The target was a putative F420-dependent enzyme from the Terrabacteria group: MHHQAPLTETEMTFVRHQRVARLATSDAQGTPHAIPVCYAFDGQRFYTPLDEKPKSVSPTRLQRVRNIQARPEVALLIDQYEDDWSHLGYVQVHCHAELIDPGHEAHAHALKLLRVRYVQYRAMLLEQQPVIMLTPTRISAWGPALNNQSKGE

The starting design was a 78-residue minibinder: SSEKQKEAVKLALEFIEEAELFIKRVEKLKKLLKKAKKNGGEMTPNERDGAMILSFQIHDFLVDGPDWYKEVVEKINS

Computed backbone of the complex, before any changes:
Amino acid sequence: MHHQAPLTETEMTFVRHQRVARLATSDAQGTPHAIPVCYAFDGQRFYTPLDEKPKSVSPTRLQRVRNIQARPEVALLIDQYEDDWSHLGYVQVHCHAELIDPGHEAHAHALKLLRVRYVQYRAMLLEQQPVIMLTPTRISAWGPALNNQSKGE
Amino acid sequence: SSEKQKEAVKLALEFIEEAELFIKRVEKLKKLLKKAKKNGGEMTPNERDGAMILSFQIHDFLVDGPDWYKEVVEKINS
Repeated sequence: MHHQAPLTETEMTFVRHQRVARLATSDAQGTPHAIPVCYAFDGQRFYTPLDEKPKSVSPTRLQRVRNIQARPEVALLIDQYEDDWSHLGYVQVHCHAELIDPGHEAHAHALKLLRVRYVQYRAMLLEQQPVIMLTPTRISAWGPALNNQSKGE
Repeated sequence: SSEKQKEAVKLALEFIEEAELFIKRVEKLKKLLKKAKKNGGEMTPNERDGAMILSFQIHDFLVDGPDWYKEVVEKINS
């Protein structure tokens, strides 16, 4: 299934139940880079933090930051794998990525959401770091795991 | 010392600060893994999330750190 944003209710339920996503970025030459990330979703946008870092260290030391600055079109892949393949599924979200600084109106909102989902972030000084904000543009979704939410809750 | 030398020292100190944070993250992960070992290999969901986040942070340094260190060495020797 391929469609323009926003995510459907089934897709939203699926992405909210998963704990890890894969963030795909590319450098200025188009070389791909993919890493696992923790994330939060507010129904409109996804957020993933940069690591807690010393204040003197530029976020550009991260490949994903350099890539987003060069090419803000990215993909977020959220999937479920089990040995029982009737439980397979994924949601791939094409996004426009922005690095939002502590002064940005969404920055505190993003950290709050992340700290609700991952208690470990509560002990980290993230307030001085940018957050990656991901605005969905196009969604690709597949699998029986999405249909297992069929009760229409 | 020249302006190049001052910039090289600054870059080196920035790398060292990140490396010190990497060491702290490894120590935290070690504590989590030792606790899990005492509990038959089991982690709570919160402990699993913690190990996962630390692993991502450690991985970031392992991936980006070598090129950063090479840059530091080149700047010092220039």

Two binder helices met the site. The first lay along the target loop from Glu52 to Ser56. The second ran from the target's Arg19 and Tyr118, across a largely nonpolar patch around Val20, Pro36, Val37 and Cys38, to its Asp51, Arg61 and Arg64. All the complexes described here were modeled, and the binding outcomes are predictions drawn from them, not measurements.

With E17D+E18Q+H59Q introduced, predicted affinity for the target rose. The binder's shorter Asp17 still rested on the target's Pro54 and hydrogen-bonded to Ser56. Gln18 gave up a salt bridge to the target's Lys53, and binder position 59 made no lasting contact before or after. The contacts did not explain the gain, but all three edits were carried forward.

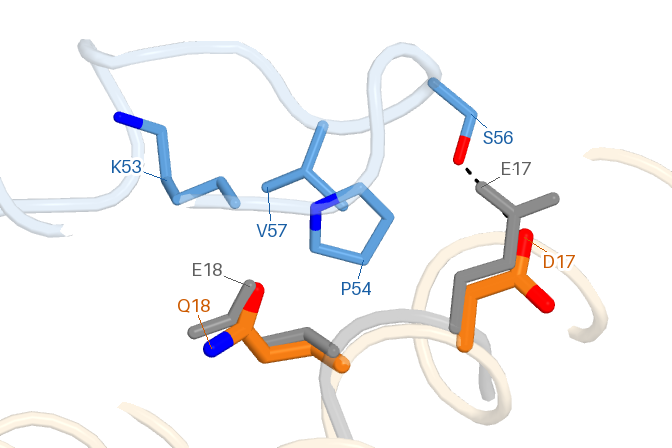
E17D+E18Q beside the target's Lys53, Pro54, Ser56 and Val57, with old side chains gray, new ones orange and target residues blue. Throughout, dashed lines are the polar contacts of just the one model drawn; the text follows the consensus of the predictions, so the two can differ.

Variant Q18G+R25V+F56L+D60G behaved as a weaker binder in the model. The binder lost two salt bridges, from Arg25 to the target's Asp51 and from Asp60 to the target's Arg64. Its Leu56 reached the target's Pro36 and Val37 but missed Val20 and Cys38, which phenylalanine had covered, while Gly18 only grazed the loop. Any of these changes could have contributed.

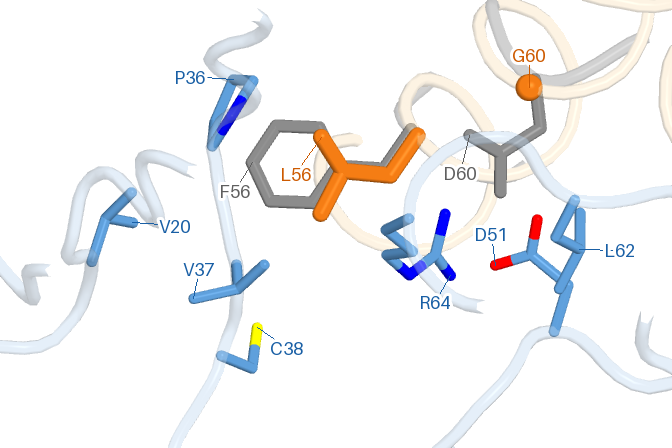
F56L+D60G with the target's Val20, Pro36, Val37, Cys38, Asp51, Leu62 and Arg64.

With L11F+E47D+I53M, predicted binding came out weaker than for the best design so far. Binder positions 11 and 47 stayed marginal to the interface. Ile53 had nestled among the target's Cys38, Tyr118, Gln120 and Tyr121, and methionine let go of Cys38 while reaching Met124. A compact, branched side chain may have fitted this pocket better.

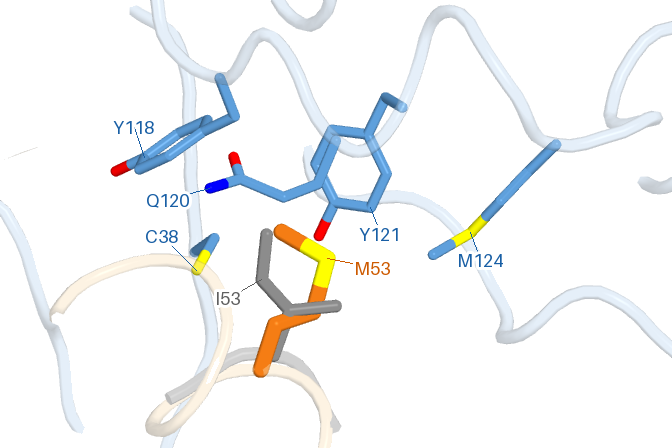
I53M among the target's Cys38, Tyr118, Gln120, Tyr121 and Met124.

Owing to L54F, the modeled complex strengthened. Leucine had made no lasting contact, whereas the ring lay against the target's Gln120 and Met124. The binder's Arg25 and Gln57 also came to touch Met124. This edit stood alone, so the gain was its own, probably through burial of more target surface. It was kept.

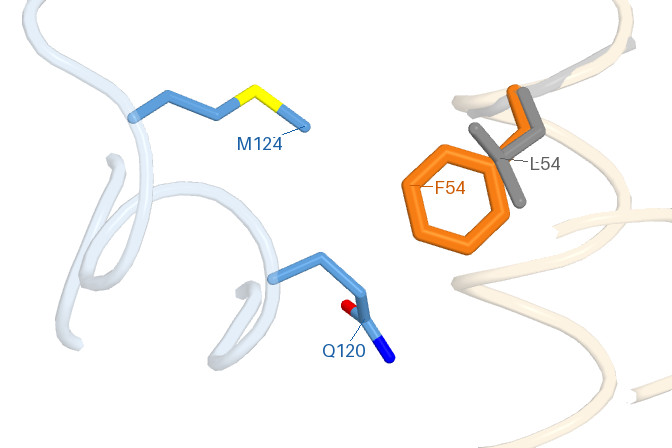
L54F next to the target's Gln120 and Met124.

Introducing M52I+D60S was predicted to lower binding. The binder's Ile52 touched the target's Val20, as methionine had. Its Ser60 replaced the salt bridge to the target's Arg64 with a hydrogen bond and no longer met Leu62. That was the more visible change, but the pair could not show which edit was costly.

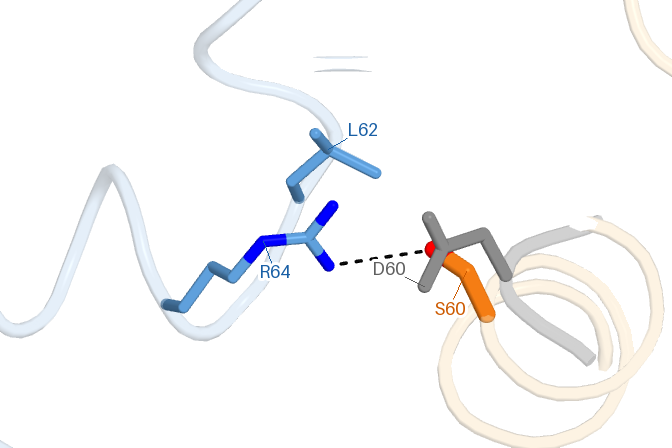
D60S near the target's Leu62 and Arg64.

Once L21M+R25H+D67E+W68F was introduced, computed affinity rose. The binder's Leu21 had touched only the target's Glu52, while the longer Met21 stretched along Glu52, Lys53 and Pro54. His25 surrendered arginine's salt bridges to the target's Asp51 and Glu52, though the binder's Lys24 now paired with Glu52. Phe68 added the target's Val57 to its contact with Arg61, and Glu67 stayed clear of the target. Broader packing plausibly outweighed the lost charge pairs, and all four edits were retained.

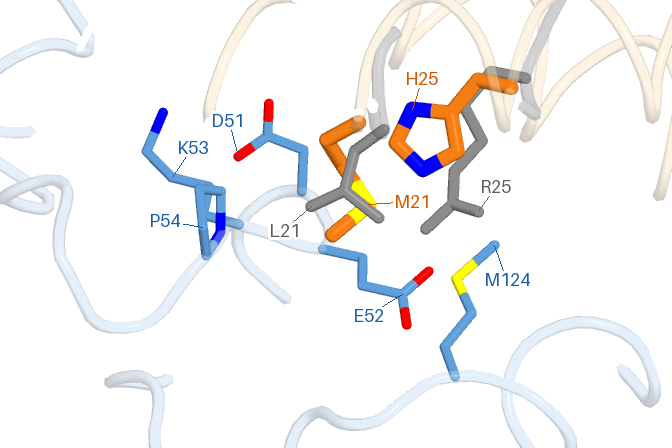
L21M+R25H with the target's Asp51, Glu52, Lys53, Pro54 and Met124.

Variant E14K+Q18R+F56I+Q59A was predicted to be a severely compromised binder. The model could not place it reliably, so there were no new contacts to read. The binder's Glu14 and Gln18 had met the target's Ser56, Lys53 and Val57, and two positive charges there may have been repelled by Lys53. Removing the binder's Phe56 ring from the nonpolar patch was another possible cause.

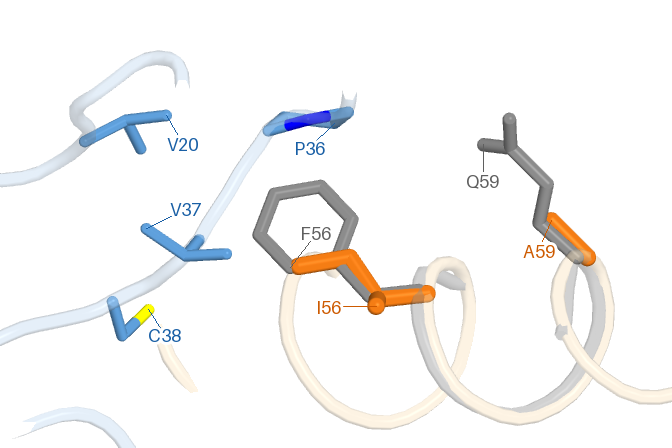
F56I+Q59A laid onto the earlier design's pose, with the target's Val20, Pro36, Val37 and Cys38.

With D17L+M21L+D49R, modeled binding was far weaker than for the best design so far, and the binder's position was again uncertain. Its Asp49 had formed a salt bridge with the target's Arg19, so arginine would have set two positive charges face to face. Leu17 could not supply the hydrogen bond to the target's Ser56, and Leu21 undid the methionine along the loop.

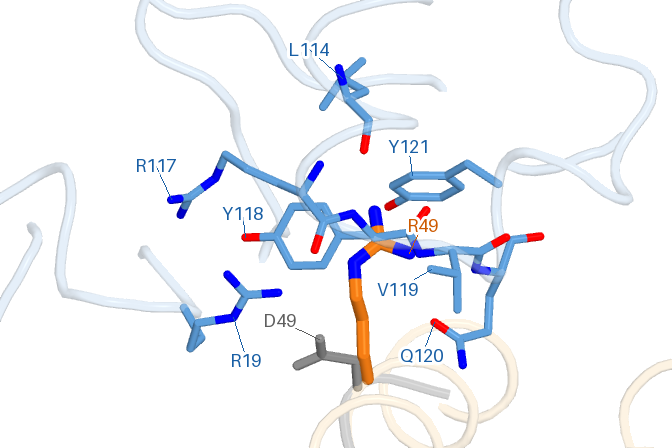
D49R laid onto the earlier design's pose, near the target's Arg19, Arg117, Tyr118 and their neighbors.

As a result of H25F+D49E+I53G, the predicted complex weakened sharply. The binder's Phe25 gained contact with the target's Glu52 and Met124, and Glu49 preserved the salt bridge to Arg19 while leaving Tyr118. Gly53, having no side chain, vacated the pocket that isoleucine had filled, and the binder's Asn46 and Phe54 both lost hold of the target's Gln120. The empty pocket was the likeliest cause.

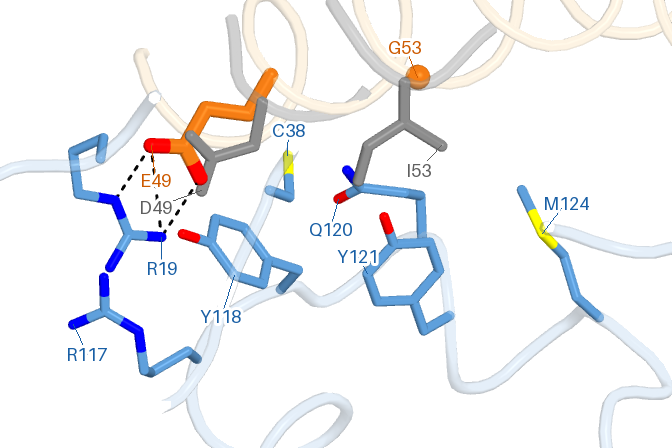
D49E+I53G with the target's Arg19, Cys38, Tyr118, Gln120, Tyr121 and nearby residues.

Introducing Q18E+M21D+N46D+F54L was expected to lower binding greatly. The binder's Glu18 regained a salt bridge to the target's Lys53, but Asp21 kept only Pro54 of methionine's partners and brought a negative charge near the target's Glu52. Asp46 lost a backbone hydrogen bond to the target's Gln120, and Leu54 abandoned Gln120 and Met124. One restored salt bridge apparently could not offset these losses.

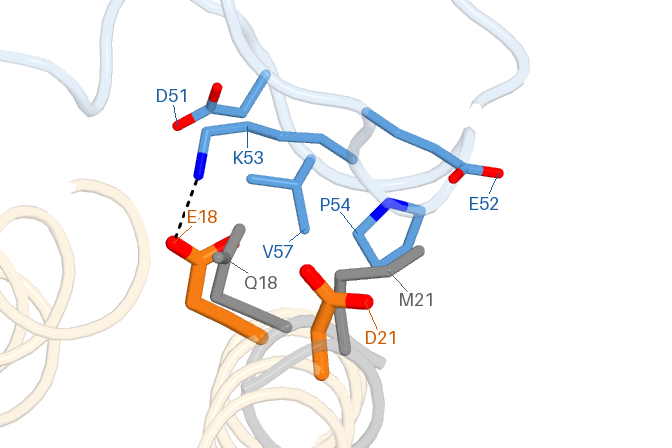
Q18E+M21D beside the target's Asp51, Glu52, Lys53, Pro54 and Val57.

With A19V+M21S+H25N+K37E in place, predicted affinity fell. Binder positions 19 and 37 remained away from the target, and Asn25 lost histidine's faint contact with the target's Glu52. Ser21 hydrogen-bonded to the backbone of Glu52 and touched Pro54, but no longer met Lys53. A small polar group seemed a poor substitute for methionine's long, nonpolar surface.

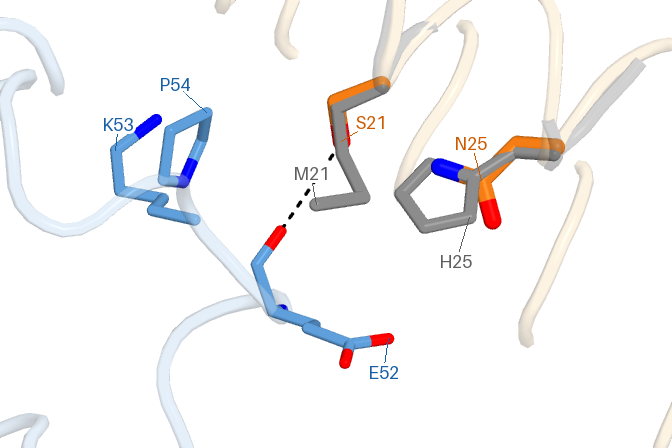
M21S+H25N along the target's Glu52, Lys53 and Pro54.

Variant L11Y+F68S behaved as a poorer binder in the prediction. The binder's Tyr11 made no lasting contact, where leucine had brushed the target's Arg61. Ser68 hydrogen-bonded to Arg61 but gave up the ring's packing against it and Val57. An arginine has a long aliphatic stem as well as a charged tip, and covering that stem may have been worth more than the new bond.

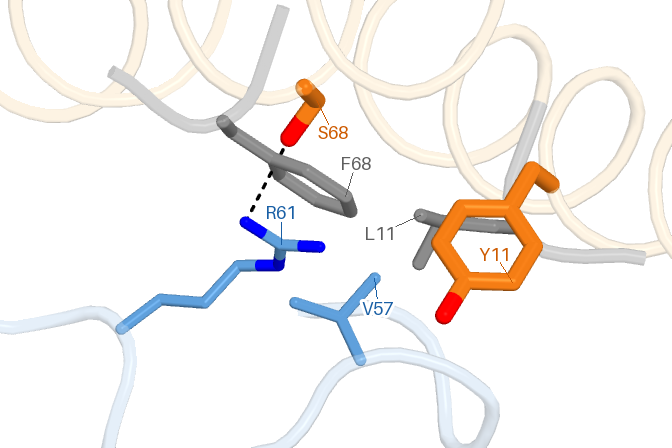
L11Y+F68S with the target's Val57 and Arg61.

With D60S+V63Q, computed binding came out stronger than for the best design so far. The binder's Asp60 had paired with the target's Arg64 but also sat close to the like charge of Asp51, and serine turned that repulsion into a hydrogen bond. The binder's Gln63 lay against the target's His33 and hydrogen-bonded to it, where valine had reached nothing. Meanwhile the binder's Asp64 engaged the target's Leu62 and the backbone of the target's Gln63. Since D60S had also appeared in a weaker design, its value may have depended on its surroundings, or V63Q may have supplied the gain. Both edits were carried forward.

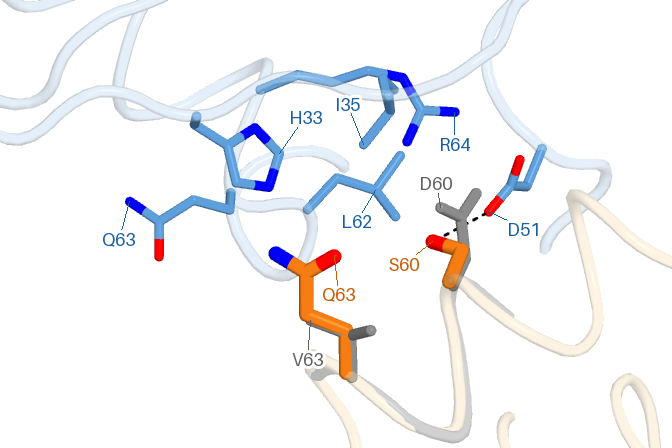
D60S+V63Q with the target's His33, Ile35, Asp51, Leu62, Gln63 and Arg64.

Owing to F56Y+S60N, the modeled complex weakened. The binder's Asn60 preserved the hydrogen bond to the target's Asp51. Tyr56, however, held only the target's Pro36, losing Val20 and Val37. Tyrosine differs from phenylalanine by just a hydroxyl, which this nonpolar patch may have had trouble accommodating, although the edit was not tried alone.

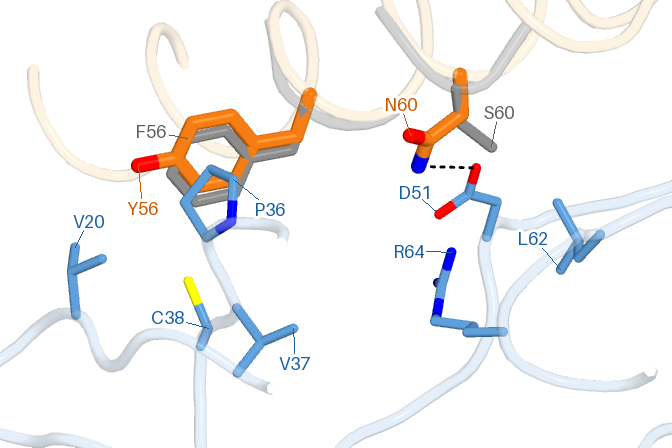
F56Y+S60N with the target's Val20, Pro36, Val37, Asp51 and nearby residues.

Introducing D64R was predicted to lower binding drastically, and the model found no reliable placement for the binder. Its Asp64 had sat against the target's Arg61 and Leu62 and hydrogen-bonded to the backbone of the target's Gln63. With the target's Arg64 and Arg66 also in this stretch, a long, positive side chain probably met both repulsion and crowding.

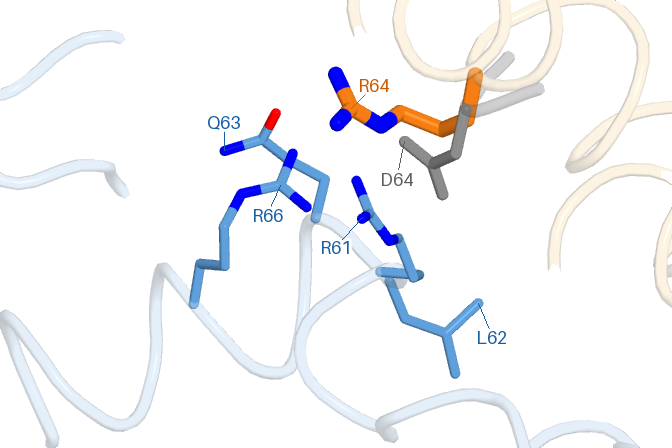
D64R laid onto the earlier design's pose, with the target's Arg61, Leu62, Gln63 and Arg66.

After D17L+Q63M+F68L+E71I was introduced, predicted affinity fell steeply. The binder's Leu17 still touched the target's Pro54 but could not hydrogen-bond to Ser56. Met63 lost the target's His33, Ile71 lost the salt bridge to Arg61, and Leu68 left Val57 and only skimmed Arg61. Nonpolar side chains had replaced three polar partners without finding new packing, so the damage may have been cumulative.

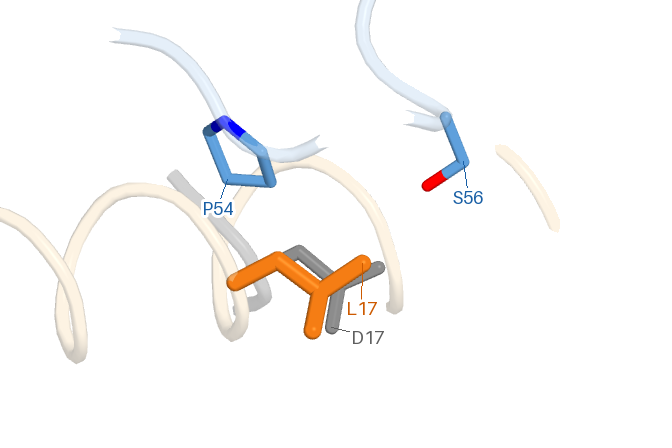
D17L beside the target's Pro54 and Ser56.

Variant M21L was modeled as a weaker binder. Leucine touched the same target residues as methionine, Glu52, Lys53 and Pro54, and the binder's His25 even gained a hydrogen bond to Glu52, so the contacts did not explain the loss. This lone edit did establish a predicted preference for methionine, whose flexible, unbranched chain may have followed the loop more closely.

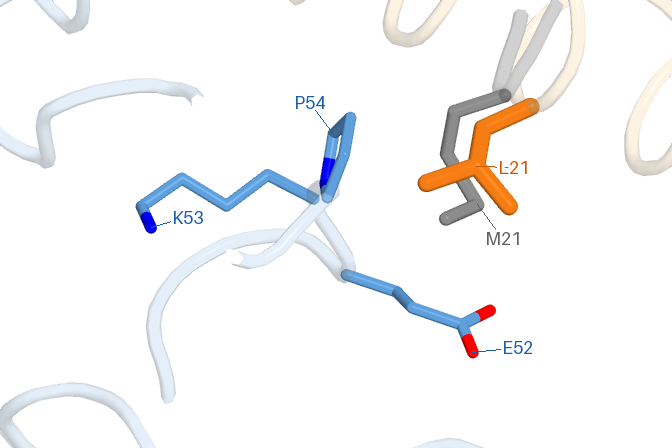
M21L along the target's Glu52, Lys53 and Pro54.

With L11F+M52E+Q63S, predicted binding was weaker than for the best design so far. The binder's Phe11 only brushed the target's Arg61, as leucine had. Glu52 on the binder hardly reached the target's Val20, a nonpolar neighbor ill suited to a carboxylate, and Ser63 seemed too short for His33. The binder's Asp64 also slipped from the target's Leu62 and Gln63.

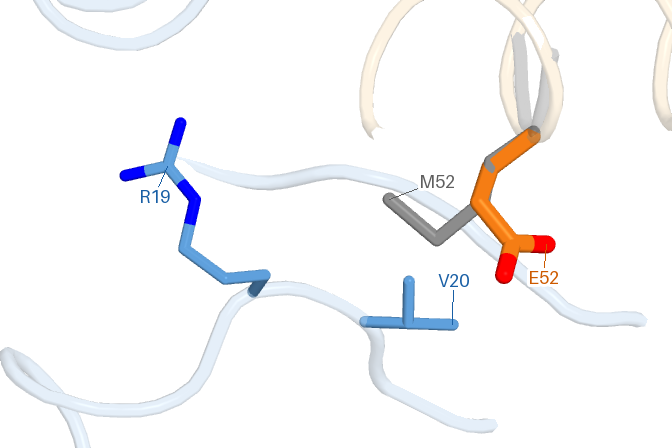
M52E near the target's Arg19 and Val20.

The best design overall was the one completed by D60S+V63Q. It carried E17D+E18Q+L21M+R25H+L54F+H59Q+D60S+V63Q+D67E+W68F and was predicted to bind far better than the start, with a confidently modeled interface. Its sequence was: SSEKQKEAVKLALEFIDQAEMFIKHVEKLKKLLKKAKKNGGEMTPNERDGAMIFSFQIQSFLQDGPEFYKEVVEKINS

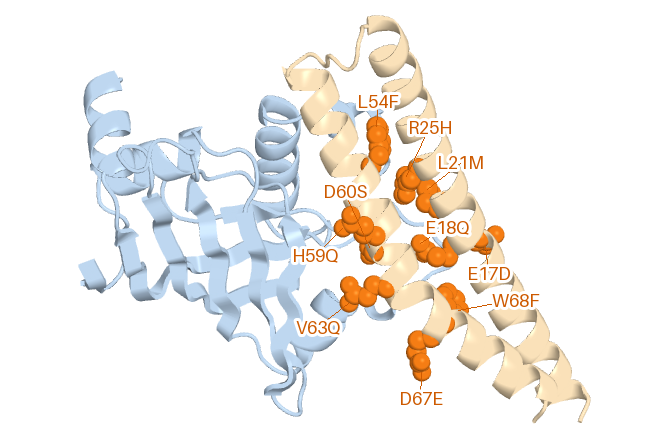
The whole final complex, with the target pale blue, the binder pale orange and side chains that differ from the start as orange spheres.

For this target, the predictions favored a well-filled nonpolar center. The binder's Ile53 occupied the pocket of the target's Cys38, Tyr118, Gln120 and Tyr121, Phe56 covered Val20, Pro36 and Val37, and Met52 also met Val20. Phenylalanine at binder position 54, against the target's Gln120 and Met124, and methionine at 21, along the loop from Glu52 to Pro54, each outperformed leucine in a direct comparison. An aromatic ring at binder position 68 appeared to suit the target's Val57 and Arg61.

Around that center, the predictions favored acids facing the target's arginines, with the binder's Asp49 at Arg19 and its Asp64 and Glu71 near Arg61. They also favored hydrogen-bonding side chains of suitable reach, with the binder's Asp17 at the target's Ser56, Ser60 at Asp51 and Gln63 at His33, though these were judged only in combination with other edits. The modeled outcomes argued against positive charge near the target's arginines, most clearly at binder position 64, against shrinking or adding polarity to the central side chains, and against replacing the polar partners at the rim with nonpolar ones.